Editing a minibinder against YtxJ

The target was the bacillithiol system redox-active protein YtxJ from Flavobacteriales.

Target sequence: MGWFNKSSFNWTNIVSFNNLEDFMKLSYDHKLLLFKHSTRCSISSMAKNRIEVVNQSKIENCFLLDLISYREISDKIESIFQVKHESPQVLIIKDGKCIQHLSHMEINWSNIN

Starting binder sequence: DNFIKFLIKFLKYIYEILFDIYMRIQKALKKKGDDDDDDVAVLKIIKKVLYVMLKILMSILDILDDIDDDDDDDDQ

A model of the two together, with the target as the first chain:
């Protein structure tokens, strides 16, 4: 039995424009966190670890976008939410709008409202 | 190549230590407010120094990550 606690922090991957559409629809029911992650970037990996290892998650619905594999989706996200792309970057989405964004050193649960 | 990977590991370790200190100072400043001018002034200075050091480390790690990625076969 895999320990639910060890990987209890569950990322839902966005790997298609359909996933992005579903994400946008879900934002009208829940506050969502979108992590834009560069898999080869040390800063991005350390920020991702900070989000994963803290038991004080303030948002249940966390989504991960791999910037190396899905640059097209990242470009669409920048266009939709009008937030300048950064890597790593966290967007907090509610009602189809970005209500908060954090980058690099800012990425920590303590900075998420 | 091994040196680059070692340097990345070393700088990530240093970055994480400095980042933890930076965050502890930030939390302390929020708790104190403006009630203790001498201690607050010192903490603000230290926070600024740490911020600059962290920004420099970020830049170096970005460069090293790019160098290491080029050595590992295709990156794009």
């Amino acid at each position: 039995m895999g320990w639910f606690n060890k990987s209890s922090f569950n990322w839902t991957n966005i790997v298609s424009f359909n996933n992005l559409e579903d994400f946008m629809k879900l934002s009208y029911d829940h506050k969502l966190l979108l992590f834009k992650h560069s898999t080869r970037c040390s800063i991005s990996s350390m920020a991702k670890n900070r989000i994963e290892v803290v038991n004080q998650s303030k948002i249940e619905n966390c989504f991960l976008l791999d910037l190396i594999s899905y640059r097209e989706i990242s470009d669409k996200i920048e266009s939709i939410f009008q937030v300048k792309h950064e890597s790593p970057q966290v967007l907090i989405i509610k009602d189809g709008k970005c209500i908060q964004h954090l980058s690099h050193m800012e990425i920590n649960w303590s900075n998420i409202n | 190549d091994n040196f680059i990977k070692f340097l990345i590991k070393f700088l990530k370790y240093i970055y994480e230590i400095l980042f933890d200190i930076y965050m502890r100072i930030q939390k302390a400043l929020k708790k104190k407010g403006d009630d203790d001018d001498d201690d607050v002034a010192v903490l603000k200075i230290i926070k600024k120094v740490l911020y600059v050091m962290l920004k420099i480390l970020m830049s170096i790690l970005d460069i090293l990550d790019d160098i290491d990625d080029d050595d590992d076969d295709d990156d794009q």

All structures and binding outcomes here were computed by a predictive model, and none was measured experimentally.

The first step, L61E in the binder's second helix, was predicted to be very harmful. The leucine had rested against the target's S42, whereas the glutamate variant could not be placed on the target with confidence. A charged group is costly to shield from water, which may explain why it was a poor substitute for a hydrocarbon here. The starting design remained the current lead.

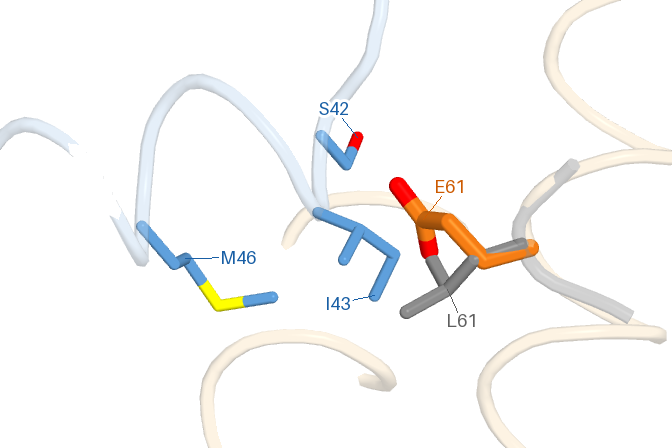
L61E near target S42, I43 and M46, with the variant overlaid on the earlier pose, the old side chain gray, the new one orange and target residues blue. Throughout, dashed lines are the polar contacts of just the one model drawn; some don't hold up in repeat predictions, and the text doesn't count them.

The next step paired E16R with Q26R in the first helix and was computed to be strongly unfavorable. E16 had lain against the target's M46, and Q26 had grazed its N111. With both arginines, no reliable binding arrangement emerged. Reversing the charge at position 16, near the target's R50, could have caused repulsion, but the edits were not separated. Neither was kept.

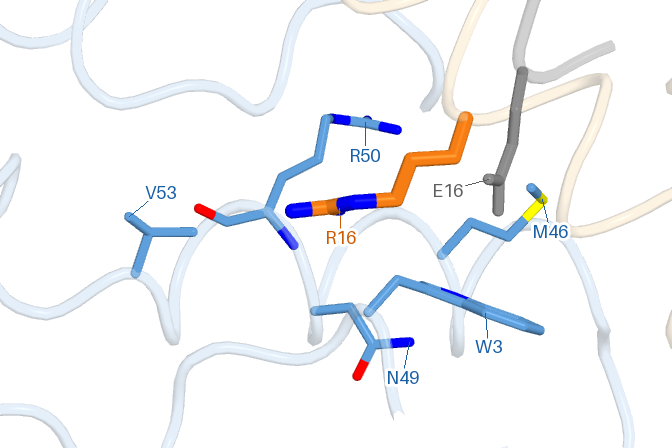
E16R with target M46, N49 and R50.

N2M was predicted to be harmless but brought no gain. Neither side chain at this position, near the binder's amino terminus, held a lasting contact with the target, so the current lead stayed as it was.

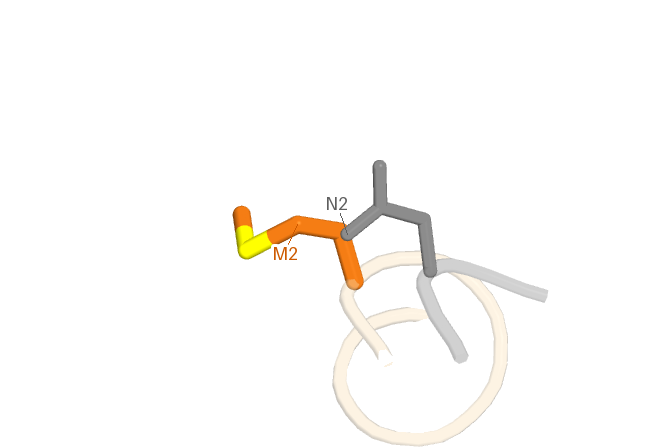
N2M, with no target residue near enough to be shown.

With F19V in the first helix, the binder was predicted to bind far better. The phenylalanine had leaned on the target's R50 and M105, and the smaller valine kept the M105 contact. Further along the helix, binder Y22 and Q26 gained hydrogen bonds to the target's E106, and binder M23 settled against that same residue. In the second helix, M58 lost touch with target M105. The ring had probably been too bulky, and removing it may have let the first helix seat more closely. This variant became the current lead.

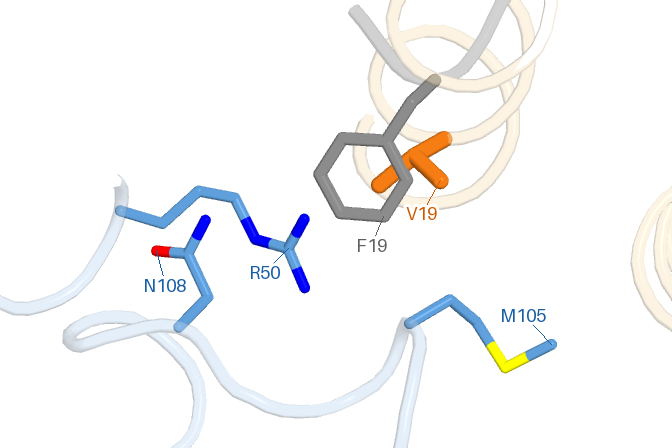
F19V with target R50, M105 and N108.

D65N in the second helix was expected to hurt badly and was discarded. The aspartate had sat against the target's S42, hydrogen bonding to both its backbone and its side chain. Asparagine has nearly the same shape, yet the model found no dependable complex. A carboxylate can accept hydrogen bonds on both oxygens, and its charge suits the exposed backbone NH groups near the start of a helix, where S42 lies. A neutral amide was apparently an inadequate replacement.

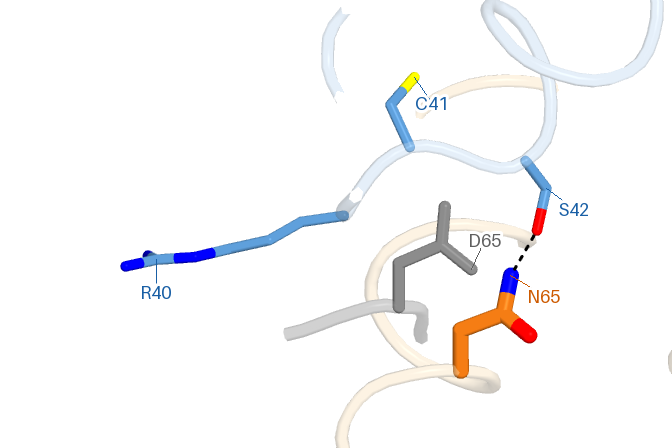
D65N with target R40, C41 and S42.

M23Y, D65L and D69E together were computed to be highly unfavorable. In the current lead, M23 touched the target's E106, D65 held its S42, and D69 only brushed its R40. The variant had no well-defined position on the target. Leucine cannot make the aspartate's hydrogen bonds, which might have been enough to explain the loss, although the other edits could have contributed. All were dropped.

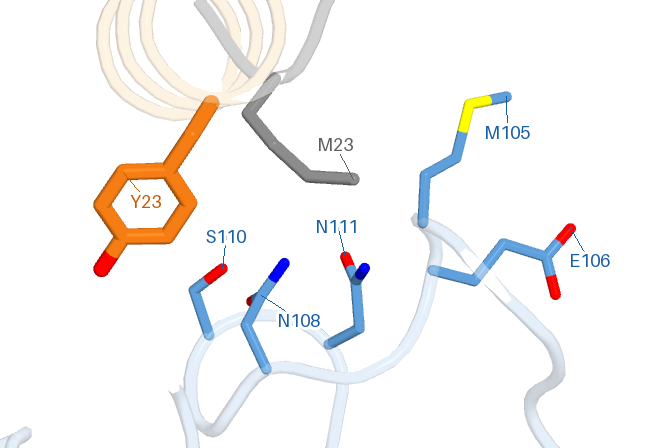
M23Y with target M105, E106, N108 and N111.

A step combining E16K and D69I was predicted to bind much worse and was also set aside. K16 still lay against the target's M46, while I69 gave up the faint contact with its R40. Binder K12 gained a hydrogen bond to target S42, but D65 no longer nestled against that serine, and binder M23 shifted from target E106 to R50. Both edits removed negative charge near a target arginine, so poorer charge matching was a plausible cause.

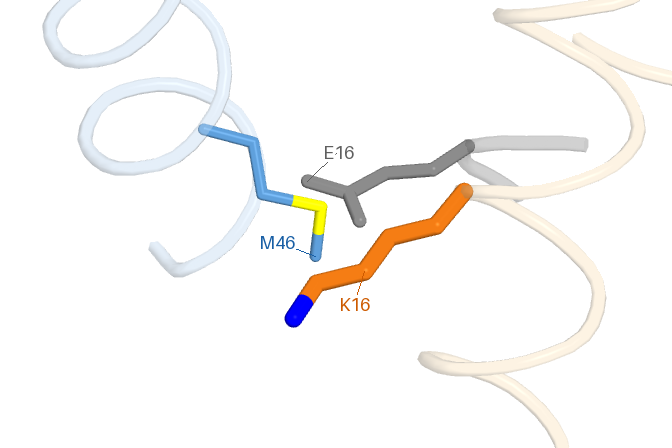
E16K with target M46.

Y15F, M58Y and D65A, made together, were expected to hurt severely. Y15 had covered the target's I43 and M46, and M58 had fitted against its I43 and H104. The edits removed a hydroxyl from the first, made the second a rigid ring and stripped away the carboxylate that held target S42. No trustworthy arrangement remained. The loss of D65 was a likely contributor, but blame could not be divided, and the current lead was unchanged.

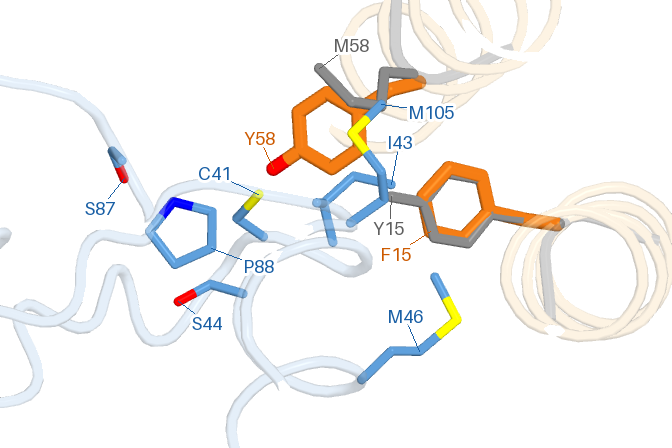
M58Y and Y15F with target I43, M46 and M105, the variant overlaid on the earlier pose.

The combination of E16L, Y22N and M58Y was predicted to be very harmful. E16 had touched the target's M46, Y22 had both lain against and hydrogen bonded to its E106, and M58 had met its I43 and H104. Although D65 was intact, the model could not settle on a complex. Asparagine may have been too short to replace the tyrosine, the new ring may have crowded the interface, or the lost charge may have mattered. None of these edits was retained.

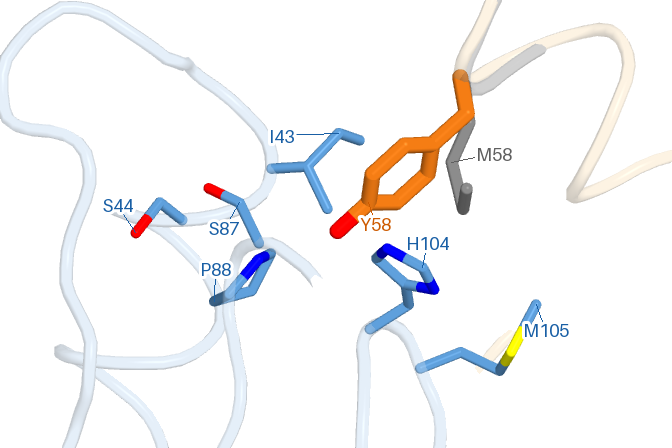
M58Y with target I43, H104 and M105, the variant superimposed on the earlier pose.

I8K and M23N, both in the first helix, were predicted to be helpful. Position 8 stayed in glancing contact with the target's S42. At position 23, methionine had simply rested on target E106, whereas asparagine hydrogen bonded to the backbone of target M105 and to N111. A short amide can both donate and accept hydrogen bonds, which suits such a polar patch. That made M23N the likelier source of the gain, though it was not tested alone. Both edits entered the current lead.

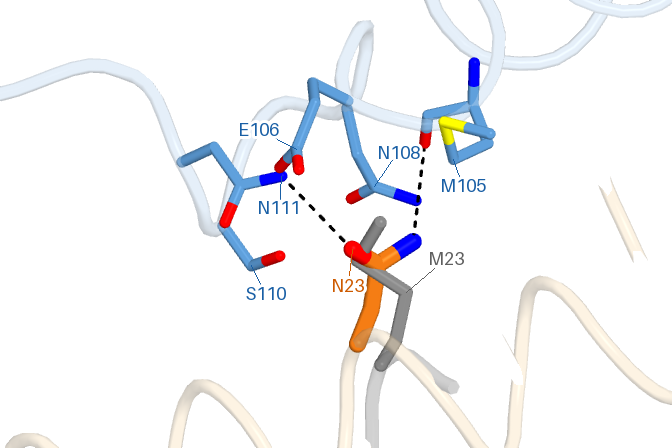
M23N with target M105, E106 and N111.

The step that introduced F6M, Q26K and D68L was computed to be favorable. Positions 6 and 68 had no persistent target contact before or after. Q26, by then hydrogen bonded to the target's E106 and N111, gave way to a lysine that formed a salt bridge with E106. Pairing opposite charges offered the most direct explanation, but indirect effects of the other edits could not be excluded. All three were carried forward.

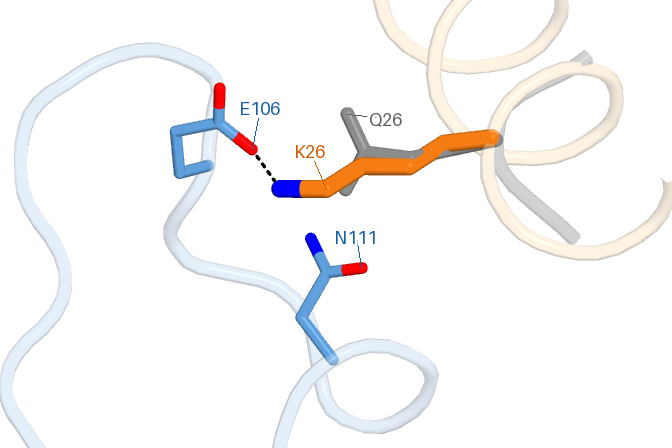
Q26K with target E106 and N111.

K12M with I25V left predicted binding about the same, and neither was adopted. Methionine lay against the target's S42 and M46 as the lysine had, suggesting that the long side chain mattered more than its charged tip. Position 25 stayed clear of the target.

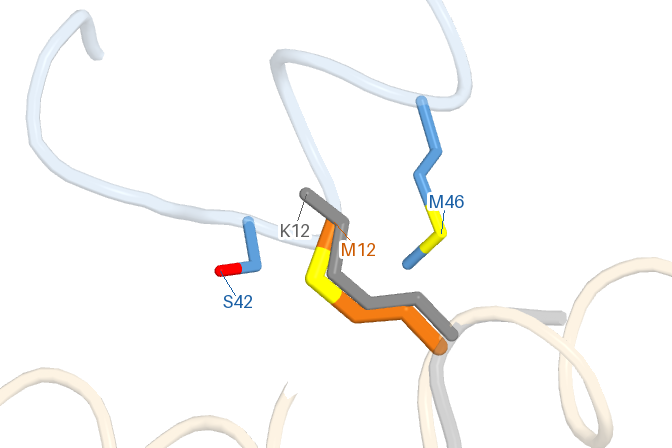
K12M with target S42 and M46.

Y15F, V19Y and D65P together were predicted to bind far worse and were not kept. Y15 had rested on the target's I43 and M46, and V19, in the current lead, on its R50 and M105. The variant could not be positioned with any certainty. Tyrosine restored the kind of bulk whose removal had been favorable at position 19, while proline erased the side-chain hydrogen bonds to target S42 and may have distorted the second helix. Either could have masked any effect of Y15F.

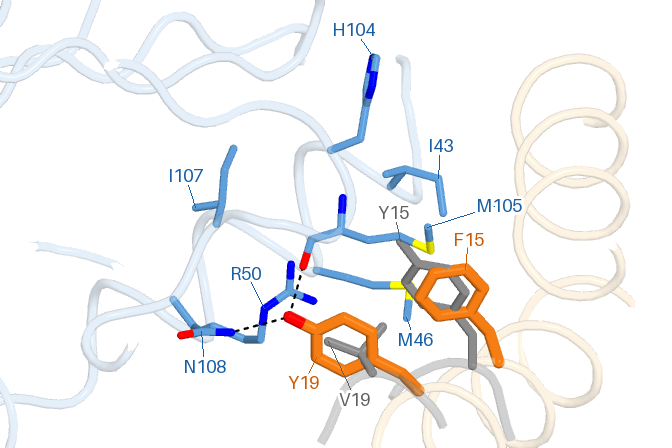
V19Y and Y15F with target I43, M46, R50 and M105.

M58W, D62E and D65T in the second helix were computed to be strongly unfavorable. Tryptophan still met the target's I43 and H104, and the light contacts at position 62 moved from target C41 and I43 to C41 and S42. Threonine kept a hydrogen bond to target S42 but lost the one to its backbone, along with the close packing. Binder L61 also lost its contact with target I43. A weaker hold on S42, perhaps compounded by the large ring, could account for the result. The current lead stood.

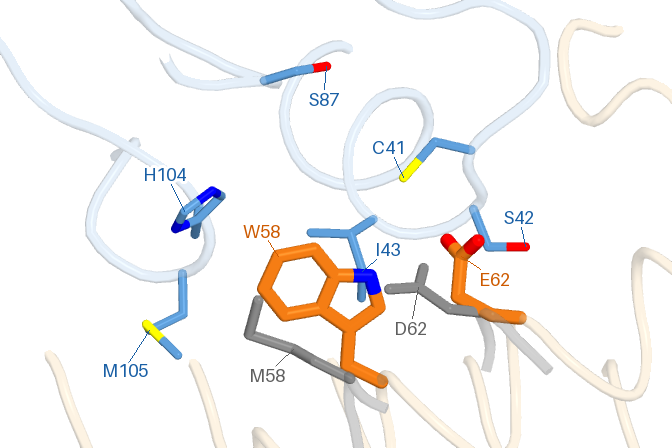
M58W and D62E with target C41, S42, I43 and H104.

Y13F was expected neither to help nor to hurt. Neither ring engaged the target steadily, and a new contact between binder K55 and target M105 brought no evident benefit. The tyrosine was retained.

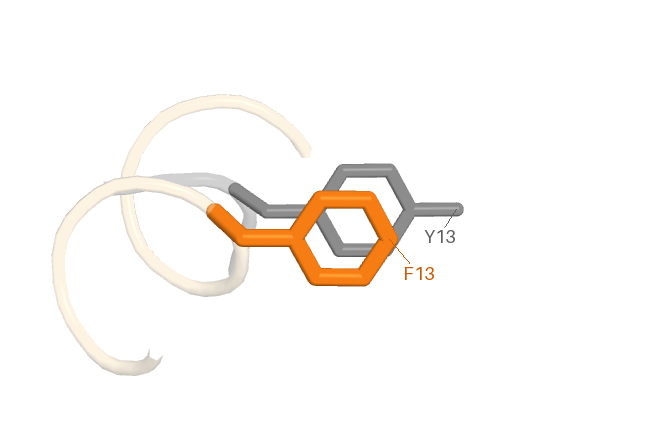
Y13F, with no target residue within drawing range.

K12M, I56T and D73K were predicted to be harmless as a group, without improving on the current lead. Methionine again preserved the contacts with the target's S42 and M46. Position 56 in the second helix and position 73 in the tail beyond it remained outside the interface.

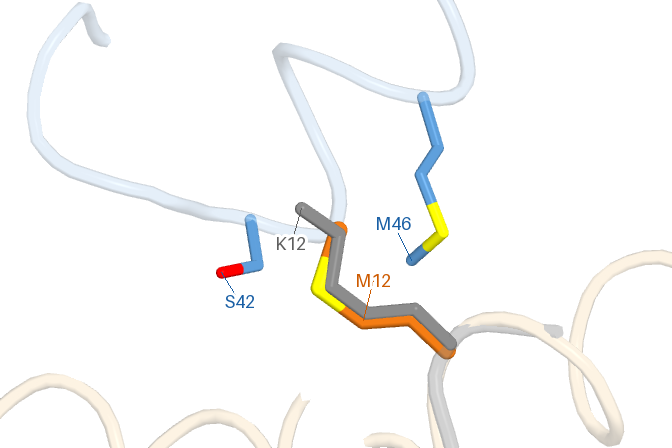
K12M beside target S42 and M46.

Combining K12M with K32R and I63T was computed to be roughly neutral. Position 12 held the same contacts, and positions 32 and 63 made no lasting ones. Binder N23 additionally touched the target's N108, to no apparent advantage, and the edits were left behind.

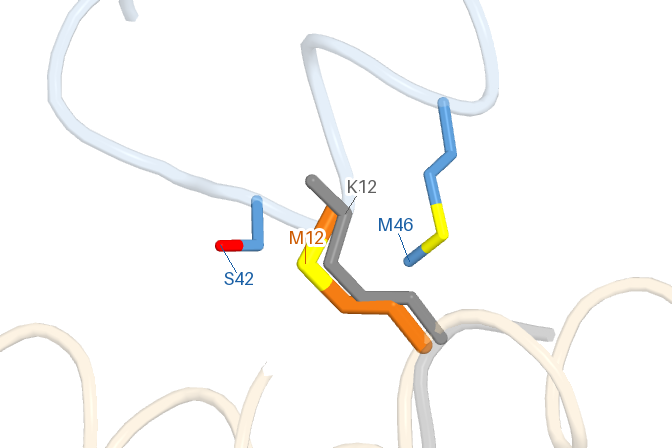
K12M and the neighboring target residues S42 and M46.

K9Y with Y13F made little difference to predicted binding. Neither of these first-helix positions gripped the target. Contacts appeared between binder N23 and target N108 and between binder K55 and target M105, but, as before, they did not yield a new lead.

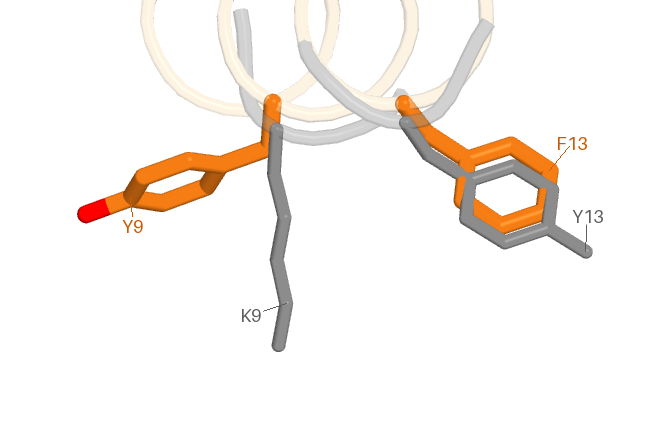
K9Y and Y13F, with no target residue close enough to appear.

K12M on its own was predicted to be harmless and was not adopted. Its contacts with the target's S42 and M46 matched those of lysine, supporting the inference that this position did not depend on a positive charge.

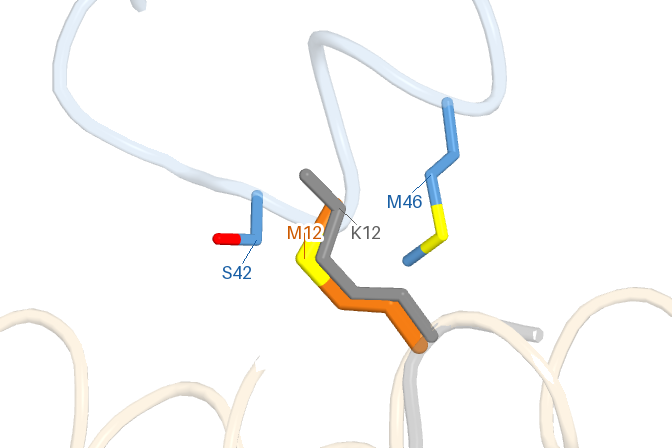
K12M alongside target S42 and M46.

The best design overall carried F6M, I8K, F19V, M23N, Q26K and D68L. It was predicted to bind far better than the starting design, with a confidently modelled interface.

Final binder sequence: DNFIKMLKKFLKYIYEILVDIYNRIKKALKKKGDDDDDDVAVLKIIKKVLYVMLKILMSILDILDDILDDDDDDDQ

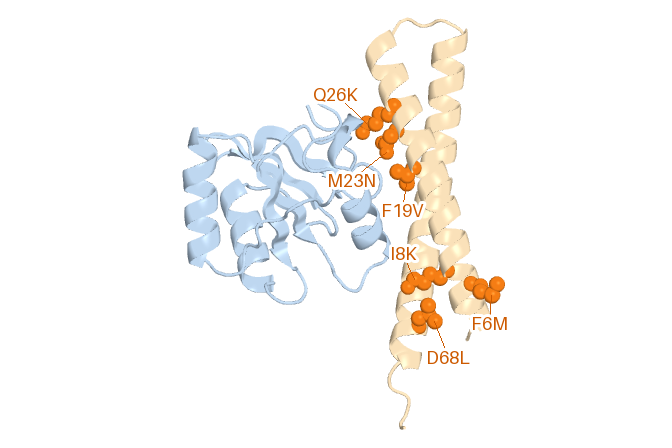
The whole final complex, with the target pale blue, the binder pale orange and the side chains that differ from the start as orange spheres.

Taken together, the predictions favored a largely nonpolar center flanked by specific polar contacts. In the final model, binder Y15, M58 and L61 gathered around target I43, while binder V19, Y22, Y51 and L54 surrounded target M105. The clearest gain came from a small hydrophobic side chain in place of a ring at position 19. Position 61 favored leucine over a charged glutamate, and position 12 accepted either lysine or methionine against target S42 and M46. Aromatic replacements at position 58 appeared only in unfavorable combinations.

On one flank, the predictions favored aspartate at binder position 65 to hold target S42, which also hydrogen bonded to binder K8 in the final model. Every variant lacking D65 was predicted to bind far worse, including the near match with asparagine. On the other flank, they favored Y22 and a positive K26 facing target E106, and a short amide at position 23 for the M105 backbone and N111, with binder K30 reaching target N113. E16 formed a salt bridge with target R50 and seemed worth preserving, although it was never changed alone. The edits to avoid were those that removed the carboxylate at 65, put a negative charge at 61 or, less certainly, crowded the center, while edits confined to positions away from the target offered no predicted gain.